A binding site on exposed helices poses an awkward chemical problem: nonpolar side chains lie right beside amides and charges, so a binder has to cover the former without stranding the latter away from water. The target here is an Acidobacteriota protein containing a signal transduction histidine kinase dimerisation/phosphoacceptor domain, and the binder is a nanobody. All structures, and all verdicts on whether a swap strengthens, weakens or preserves binding, come from computation rather than measurement.

Target sequence: MTSSLAARPGVCRGNLDEQGSRVPADATDLTALFHRLNNQLGVILAHAELLQVRAGDEQSRSRASEVVRGALDALTTTREIREQWEGSRPSKE

Starting nanobody: QVQLVESGGGLVQAGGSLRLSCAASGRTFSNSLLGWFRQAPGKEREFVAVVWRSDSDGDYAHSVKGRFTISRDNAKNTVYLQMNSLKPEDTAVYYCAVFVILSSGSPKSYWGQGTQVTVSS

Folding the sequences together gives this model.
Amino acid sequence: MTSSLAARPGVCRGNLDEQGSRVPADATDLTALFHRLNNQLGVILAHAELLQVRAGDEQSRSRASEVVRGALDALTTTREIREQWEGSRPSKE
Amino acid sequence: QVQLVESGGGLVQAGGSLRLSCAASGRTFSNSLLGWFRQAPGKEREFVAVVWRSDSDGDYAHSVKGRFTISRDNAKNTVYLQMNSLKPEDTAVYYCAVFVILSSGSPKSYWGQGTQVTVSS
């Protein structure tokens, strides 16, 4: 008997309709993933800035500064990806 | 010429709440990362919370998750930290910060002067 898949733990995060059927989560998950990625980049940036302030030599300070720049650039890139994705989203099932 | 001013700190009993504000002047930071940091006596400055946009939930240090909420109001050029269920270990000077990339391509951070939060047991 293999009916346990009907109640998988991962699908209870708001992706079910009233009948309990799994709703395709591609659009909802991508929007949530964009927000999560941006916040994760923010955490990376915040810790890199703390390392830059405490760096004991110029090489370490320069490396931390490059991580800060990279995280900020990545935030810009994720916005561009989201905007292109939203502008090209199909409306069909 | 960018200035960040924190306010809302003070003395509060354990279990209480405070709301910190950080008002930015000099420019609008709609495409920037805003964060809160803190420094307790005798310790190094540590990360508390960060938010990229006004429509996002932000992210948090594990020690404050579930108790603190960061938000930003781009129209007021202000970032907030709602602190609930405060504990004596939350006692620190709290700093806000803004992280941007300048037109030169260089990353830049701006920091406020800090506001004291003291949580008595």
């Amino acid at each position: 008997m293999t009916s346990s898949l009907a109640a998988r733990p991962g699908v209870c995060r708001g992706n079910l309709d009233e009948q309990g059927s799994r709703v395709p989560a591609d659009a909802t998950d991508l929007t949530a993933l964009f927000h999560r990625l941006n916040n994760q980049l923010g955490v990376i940036l915040a810790h890199a800035e703390l390392l830059q302030v405490r760096a004991g030599d110029e090489q370490s300070r320069s490396r931390a500064s490059e991580v800060v720049r990279g995280a900020l650039d990545a935030l810009t890139t994720t916005r561009e990806i989201r905007e292109q994705w939203e502008g090209s989203r199909p409306s069909k099932e | 010429q960018v200035q960040l001013v924190e306010s809302g700190g003070g003395l509060v009993q354990a279990g209480g709440s405070l709301r910190l504000s950080c008002a930015a002047s000099g420019r609008t930071f709609s495409n920037s990362l805003l964060g809160w940091f803190r420094q307790a006596p005798g310790k190094e400055r540590e990360f508390v919370a960060v938010v990229w946009r006004s429509d996002s939930d932000g992210d948090y240090a594990h020690s404050v998750k579930g108790r603190f909420t960061i938000s930003r109001d781009n129209a007021k050029n202000t970032v907030y930290l709602q602190m609930n269920s405060l504990k004596p270990e939350d006692t620190a000077v709290y700093y806000c910060a803004v992280f941007v990339i300048l037109s030169s391509g260089s990353p830049k951070s701006y920091w406020g002067q800090g506001t004291q939060v003291t949580v008595s047991s």

Numbering runs sequentially along each chain and follows no antibody scheme. Each round is made on the incumbent, meaning the best design so far, and compared with it. The starting nanobody has no reliably predicted binding pose.

Round 1 makes Leu33→Ala in CDR1 and Arg53→Leu in CDR2, a pair predicted to be harmless but no improvement. Trimming one side chain and removing a charge from another leaves the nanobody without a dependable pose, and the start remains the incumbent.

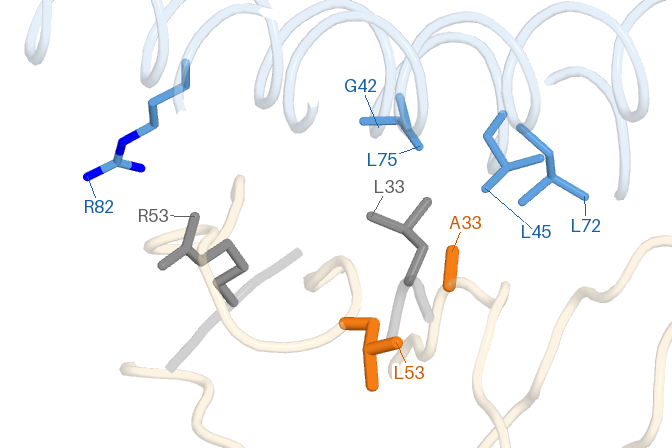
Leu33→Ala and Arg53→Leu with target Gly42, Leu45, Leu72 and Leu75; old side chains are gray, new ones orange and target residues blue. Dashes in these pictures mark polar contacts in a single prediction; the text follows the consensus of the predictions, so the two can differ.

Round 2 pairs Gly58→Arg in CDR2 with Phe99→Arg in CDR3, and is predicted to bind worse. Two long cations replace a flexible glycine and an aromatic ring, but neither version docks convincingly, so contacts cannot explain the drop.

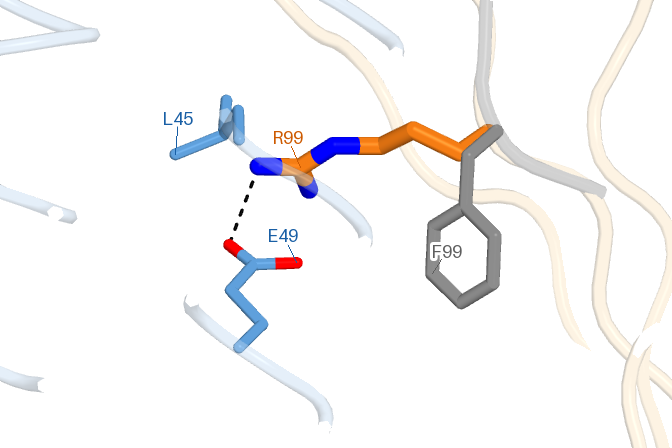
Phe99→Arg with target Leu45 and Glu49, the old binder overlaid on the new pose.

In round 3, Asn31→Asp in CDR1, Gly58→Asn in CDR2, and Ile101→Leu and Pro107→Ile in CDR3 are together expected to reduce affinity. The placement stays uncertain, and none of the four can be singled out.

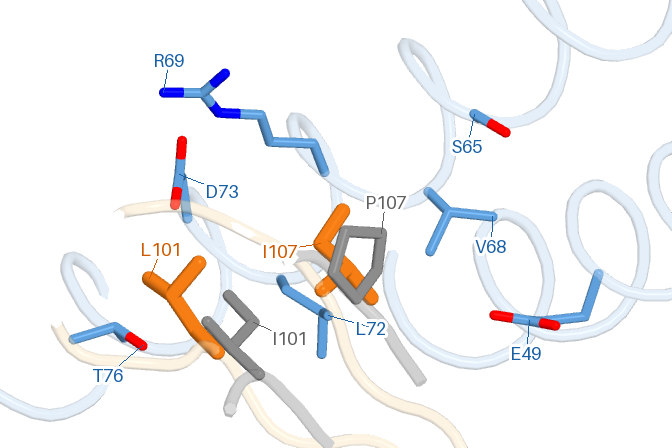
Pro107→Ile and Ile101→Leu with target Glu49, Val68, Arg69 and Leu72.

Round 4 tries Gly58→Tyr and Asp59→Leu in CDR2; the result is inferior by the score. Adding bulky, water-avoiding surface to this loop does not give the nanobody a definite place to sit.

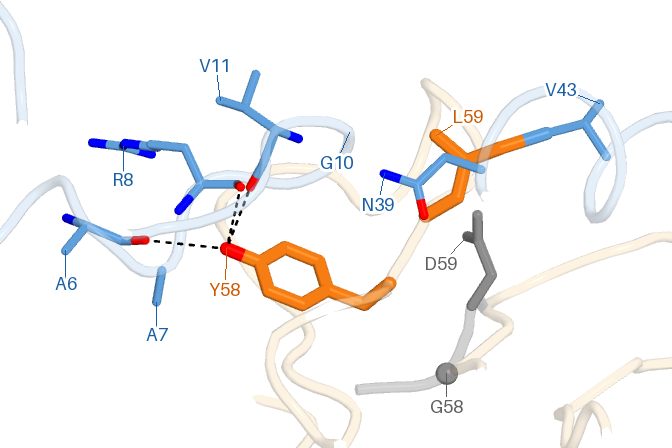
Asp59→Leu and Gly58→Tyr with target Arg8, Val11, Asn39 and Val43.

Round 5 combines Val50→Thr in CDR2 with Ile101→Val, Gly105→Glu and Pro107→Asp in CDR3, and the set is predicted to be harmful. The loops become more polar and acidic, again with no trustworthy interface to interpret. The start is still the incumbent.

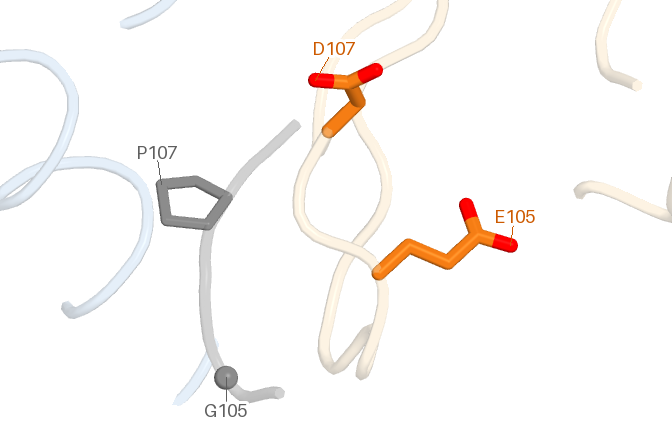
Pro107→Asp and Gly105→Glu, the old binder overlaid on the new pose, with no target residue near enough to draw.

For round 6, the swaps are Asp57→Glu in CDR2 and Ile101→Phe in CDR3, and they are expected to enhance affinity. A credible pose now appears. Binder Phe101 lies against target Leu45, Val68 and Leu72, while Glu57 only grazes target Asn39. A broad, flat ring plausibly covers that aliphatic patch better than a branched isoleucine, although the two swaps are not tested separately. Both are carried forward.

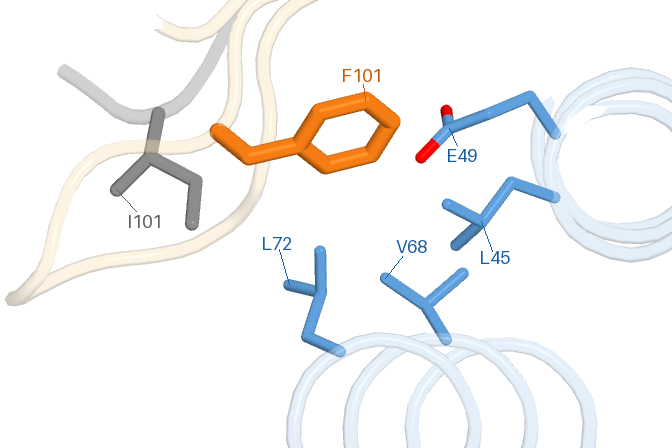
Ile101→Phe with target Leu45, Glu49, Val68 and Leu72, the old binder overlaid on the new pose.

Round 7 rewrites CDR2 with Trp52→Ser, Ser54→Gln, Ser56→Gln and Gly58→Pro, and is predicted to bind far worse. In the incumbent, binder Trp52 hydrogen-bonds to the backbone of target Asn38 and rests on target Gly42, Leu45 and Leu75. A helical glycine has no side chain, so it leaves room for a large ring to lie close. Serine cannot fill that space, and the variant has no settled pose. The two replaced serines had no lasting contacts and Gly58 only brushed target Asn39, making the tryptophan the main suspect, though proline could also distort the loop.

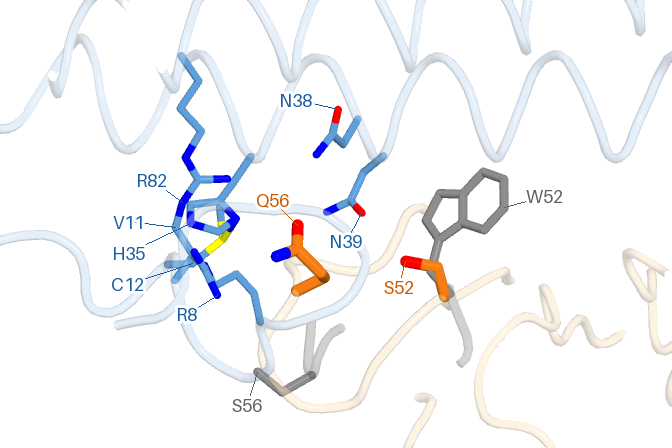
Trp52→Ser and Ser56→Gln with target His35, Asn38 and Asn39, the variant overlaid on the earlier pose.

Round 8 brings Leu33→Asn in CDR1 and Gly58→Gln in CDR2, which are expected to reduce affinity sharply. Binder Leu33 also covers target Gly42, and with these swaps the pose dissolves. An amide may be a poor substitute on that nonpolar spot, or CDR2 may need its glycine beside target Asn39. The indifference to Ala33 in round 1 is little guide, since that design had no defined interface to lose.

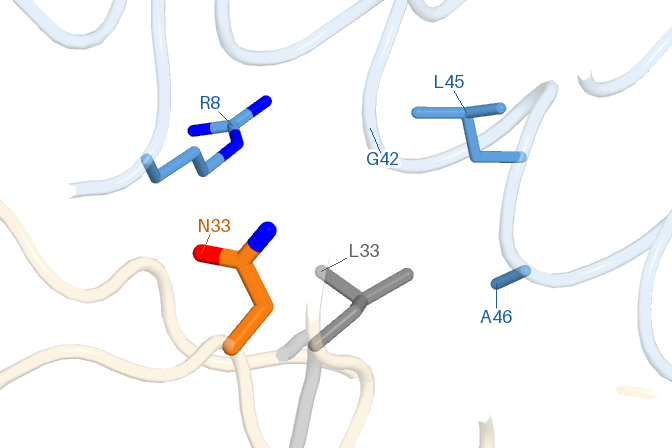
Leu33→Asn with target Gly42, Leu45 and Ala46.

Round 9 changes CDR3 by Phe101→Leu and Pro107→Phe, and it is inferior by the score. The incumbent has Phe101 on the target's aliphatic patch and Pro107 against target Val68; the variant cannot be placed reliably. Leucine may cover too little of the patch, or a ring at 107 may crowd its edge.

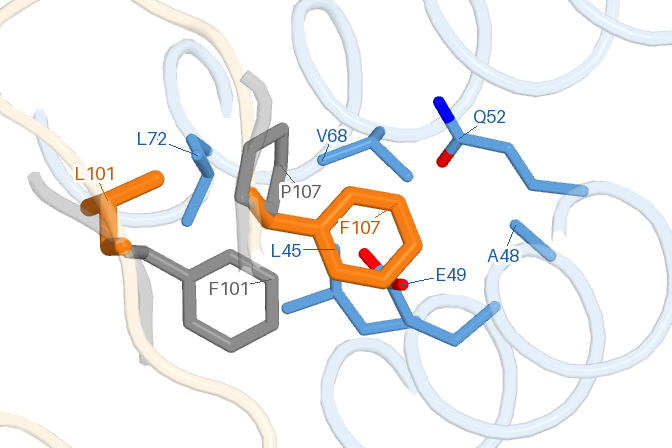
Phe101→Leu and Pro107→Phe with target Leu45, Glu49, Val68 and Leu72, the variant overlaid on the earlier pose.

In round 10, Asp55→Asn, Ser56→Gly and Glu57→Asn in CDR2 join Phe99→Ile in CDR3, and the combination is predicted to be very harmful. Binder Asp55 had light contact with target Arg8, His35 and Asn39, Glu57 skimmed the same asparagine, and Phe99 leaned on target Glu49. No clear pose survives. Losing two negative charges could matter, as could β-branching at 99, but such modest contacts do not readily explain so large a fall.

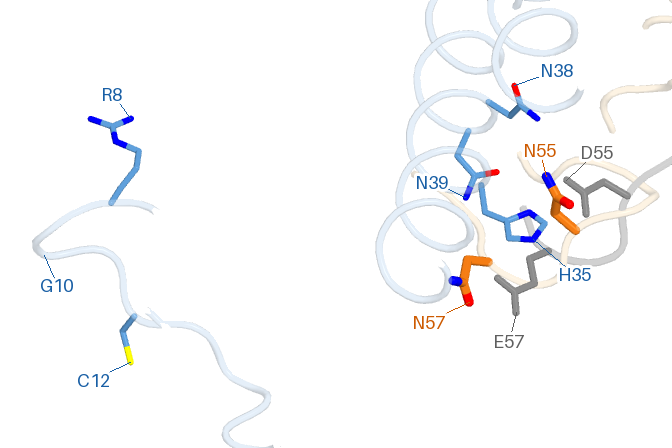
Asp55→Asn and Glu57→Asn with target Arg8, His35, Asn38 and Asn39.

Round 11, with Trp52→Ser and Asp55→Ser in CDR2 and Phe101→Ile and Ser103→Gly in CDR3, is predicted to bind worse. Both aromatic rings that meet target Leu45 are gone, and the docking becomes uncertain. That fits a role for them as anchors, though this fall is smaller than in round 7, which the contacts do not account for.

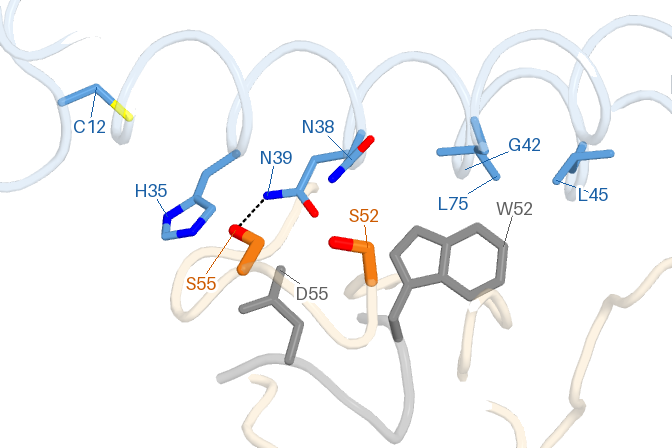
Trp52→Ser and Asp55→Ser with target His35, Asn38, Gly42, Leu45 and Leu75.

Round 12 makes Ser54→Val and Glu57→Asn in CDR2, and affinity is expected to drop. Binder Ser54 had no persistent contact and Glu57 only a glancing one with target Asn39, yet the pose is lost. Loop shape or charge may be responsible. The round 6 design remains the incumbent.

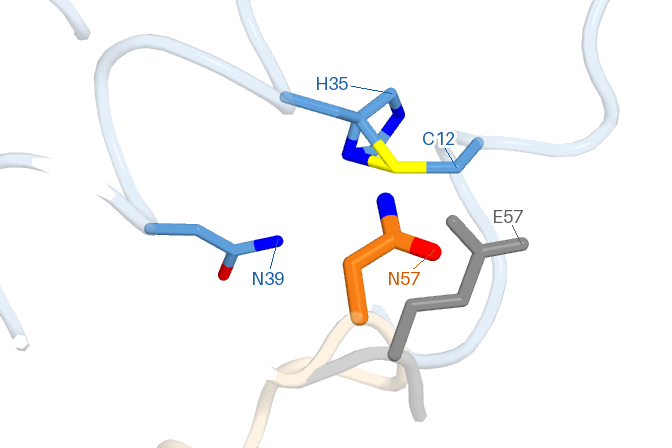
Glu57→Asn with target Cys12, His35 and Asn39, the variant overlaid on the earlier pose.

Round 13 introduces Phe29→Pro and Ser32→Ala in CDR1 with Phe99→Leu and Ser103→Arg in CDR3, and is predicted to bind far better. Where Ser103 made no stable contact, Arg103 lies along target Leu72 and forms a salt bridge with target Asp73. Arginine suits such a boundary, offering a hydrocarbon stem to the leucine and a charged tip to the acid. Leu99 keeps the packing against target Glu49, and binder Ser109 gains a hydrogen bond to that glutamate. The CDR1 positions stay clear of the target, so any contribution from them is probably indirect. All four swaps enter the incumbent and share the credit.

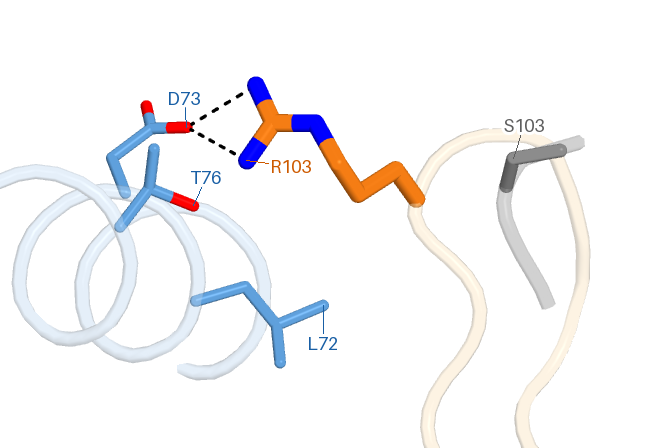
Ser103→Arg with target Leu72, Asp73 and Thr76.

Round 14 tests Val50→Ile and Asp55→Trp in CDR2, which are predicted to be harmless, leaving binding about level. Ile50 keeps the valine's contact with target Val43 and also reaches Gly42, while Trp55 settles against target His35, which the aspartate only grazed. The extra packing brings no net gain, so neither swap is kept.

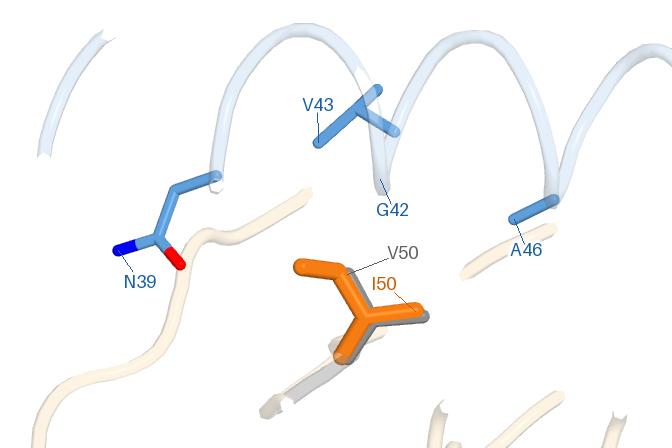
Val50→Ile with target Asn39, Gly42, Val43 and Ala46.

In round 15, Thr28→Ile in CDR1 and Pro107→Thr in CDR3 are predicted to be helpful. Pro107 was only just in reach of target Glu49 and Gln52. Thr107 hydrogen-bonds to both and packs against the glutamate, supplying a donor that proline lacks. New backbone hydrogen bonds appear too, from binder Gly58, Ser104 and Gly105 to target Asn39, Arg69 and Gln52 respectively, suggesting that the loops seat more snugly. Position 28 makes no lasting contact either way, so threonine at 107 is the likelier cause. Both swaps are carried forward.

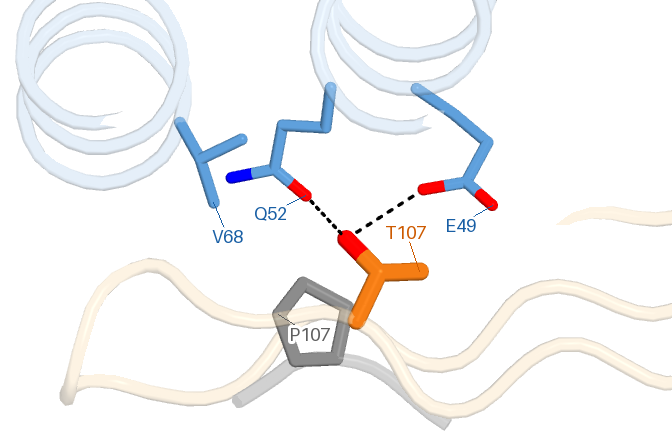
Pro107→Thr with target Glu49, Gln52 and Val68.

Round 16 makes Phe101→Tyr and Thr107→Val in CDR3, and comes out inferior by the score. Tyr101 covers the same target Leu45, Val68 and Leu72 as phenylalanine. Val107 has nearly threonine's shape but no hydroxyl, and the hydrogen bonds to target Glu49 and Gln52 shrink to faint contacts. Binder Gly58 also loses its backbone bond to target Asn39. This points to the threonine hydroxyl, although tyrosine's added polarity on a greasy patch may cost something too.

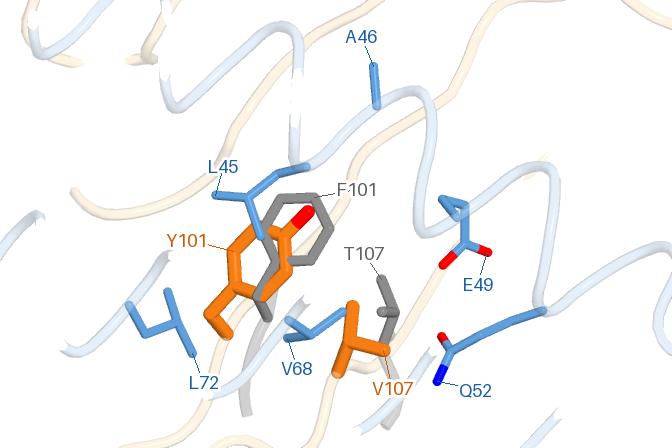
Phe101→Tyr and Thr107→Val with target Leu45, Glu49, Gln52, Val68 and Leu72.

Round 17 pairs Asp59→Trp in CDR2 with Phe101→Lys in CDR3; a large reduction in affinity is expected. Lys101 stays on target Leu72 and forms a salt bridge with Asp73, but gives up Leu45 and Val68. Binder residue 59 moves from target Asn39 and Val43 to Asn38 and Asn39, and the whole pose shifts. Binder Leu33 and Leu99 now reach target Leu45, and Thr107 reaches Val68. In exchange, binder Val50 leaves target Val43, Trp52 leaves Leu45, and Glu57 loses a backbone hydrogen bond to Asn39. The new ion pair apparently cannot pay for the disrupted packing.

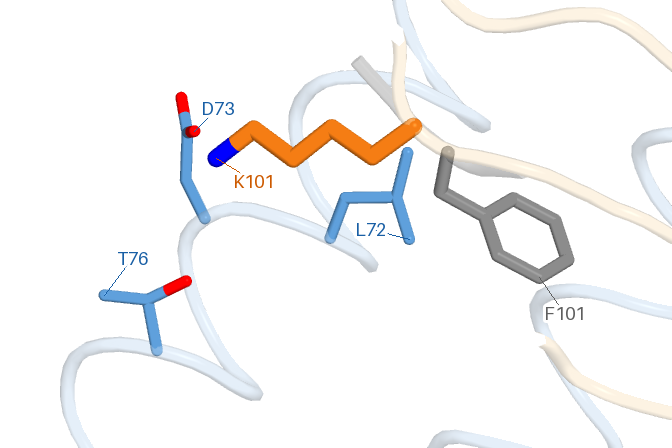
Phe101→Lys with target Leu72, Asp73 and Thr76, the old binder overlaid on the new pose.

Round 18 applies Trp52→Thr and Glu57→Gln in CDR2 with Leu102→Ile and Ser106→Gly in CDR3, and is predicted to bind much worse. The variant has no dependable pose. Binder Leu102 and Ser106 made only marginal contacts, and Glu57 bonded through its backbone, which glutamine shares. Suspicion again falls on losing Trp52, since threonine can hardly span target Asn38, Gly42, Leu45 and Leu75.

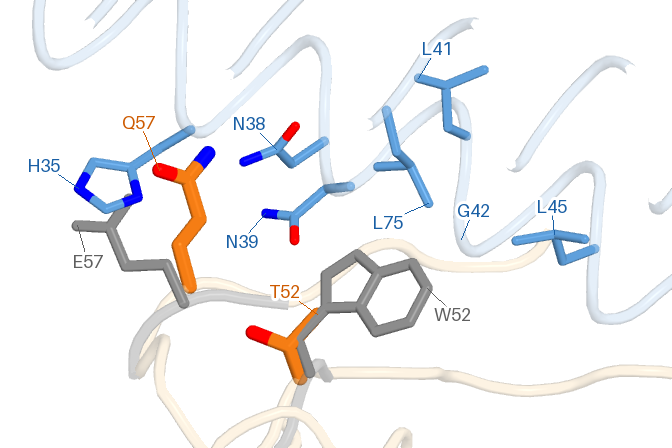
Trp52→Thr and Glu57→Gln with target Asn38, Asn39, Gly42, Leu45 and Leu75, the variant overlaid on the earlier pose.

Round 19 combines Leu33→Tyr in CDR1, Asp55→His in CDR2, and Leu102→Val and Thr107→Ile in CDR3, a set predicted to be strongly harmful. Tyr33 looks productive, hydrogen-bonding to the backbone of target Asn38 and Gly42 and packing on Gly42 and Leu45. But binder Trp52 loses its Asn38 bond and its hold on those same two residues, so the rings seem to compete for one spot. His55 trades a hydrogen bond to target His35 for packing, and Val102 drops out of contact. Ile107 abandons target Glu49 and Gln52 for Leu45 and Val68. Fresh packing by binder Val50, Leu99 and Phe101 on target Gly42, Ala46 and Leu75, respectively, does not make up the difference.

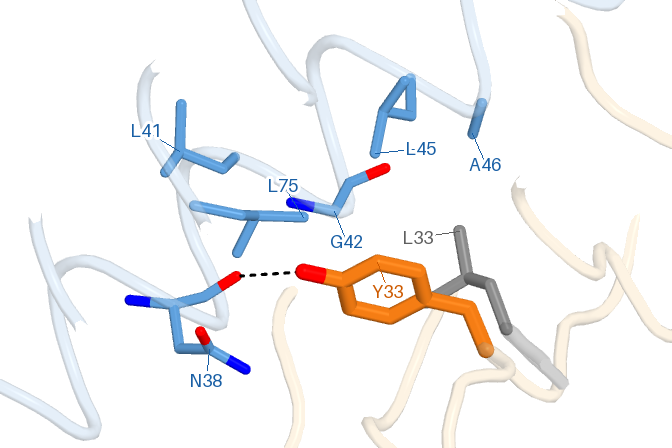
Leu33→Tyr with target Asn38, Gly42, Leu45 and Leu75.

The best design overall is the one from round 15, which has a confidently modelled interface and is predicted to bind far better than the start. It carries Thr28→Ile, Phe29→Pro, Ser32→Ala, Asp57→Glu, Phe99→Leu, Ile101→Phe, Ser103→Arg and Pro107→Thr.

Final nanobody: QVQLVESGGGLVQAGGSLRLSCAASGRIPSNALLGWFRQAPGKEREFVAVVWRSDSEGDYAHSVKGRFTISRDNAKNTVYLQMNSLKPEDTAVYYCAVLVFLRSGSTKSYWGQGTQVTVSS

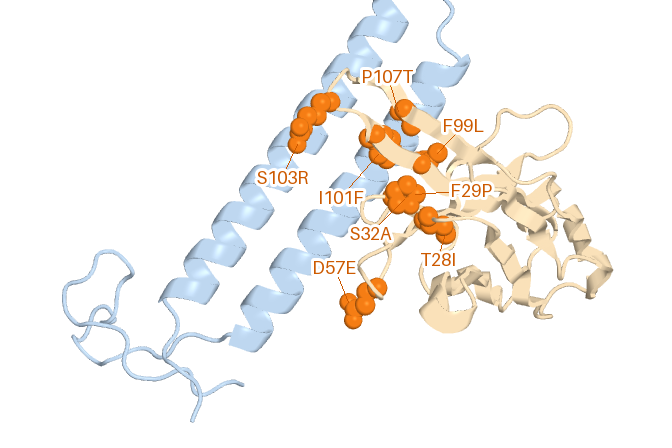
The final complex, with the target pale blue, the binder pale orange and side chains that differ from the start as orange spheres.

For this target, the predictions favor two aromatic anchors: binder Trp52 over target Gly42, Leu45 and Leu75, bonded to the Asn38 backbone, and Phe101 on target Leu45, Val68 and Leu72. Aliphatic side chains at binder 33, 50 and 99 fill in against target Gly42, Val43 and Glu49. The unchanged framework contributes as well: binder Phe37, Arg45 and Phe47 together cover target Val43, Ala46, His47 and Leu50, and binder Glu44 pairs with target Arg54.

Around that core, the models favor small hydrogen-bonding groups. Binder Thr107 and Ser109 serve target Glu49, the threonine also reaches Gln52, and binder Asp55 bonds to target His35. Backbone bonds run from binder Glu57 and Gly58 to target Asn39, and from Ser104 and Gly105 to target Arg69, Gln52 and Ser65. Arg103 arrives with the largest gain, but its salt bridge is not among the final model's contacts, so it is a less certain requirement.

The predictions argue against shrinking either anchor, putting a charge at binder 101, crowding Trp52 with a second ring at 33, replacing Gly58, or trading the hydroxyl at 107 for a purely nonpolar group. Each of these comes bundled with other swaps, so they are inferences from the pattern of results.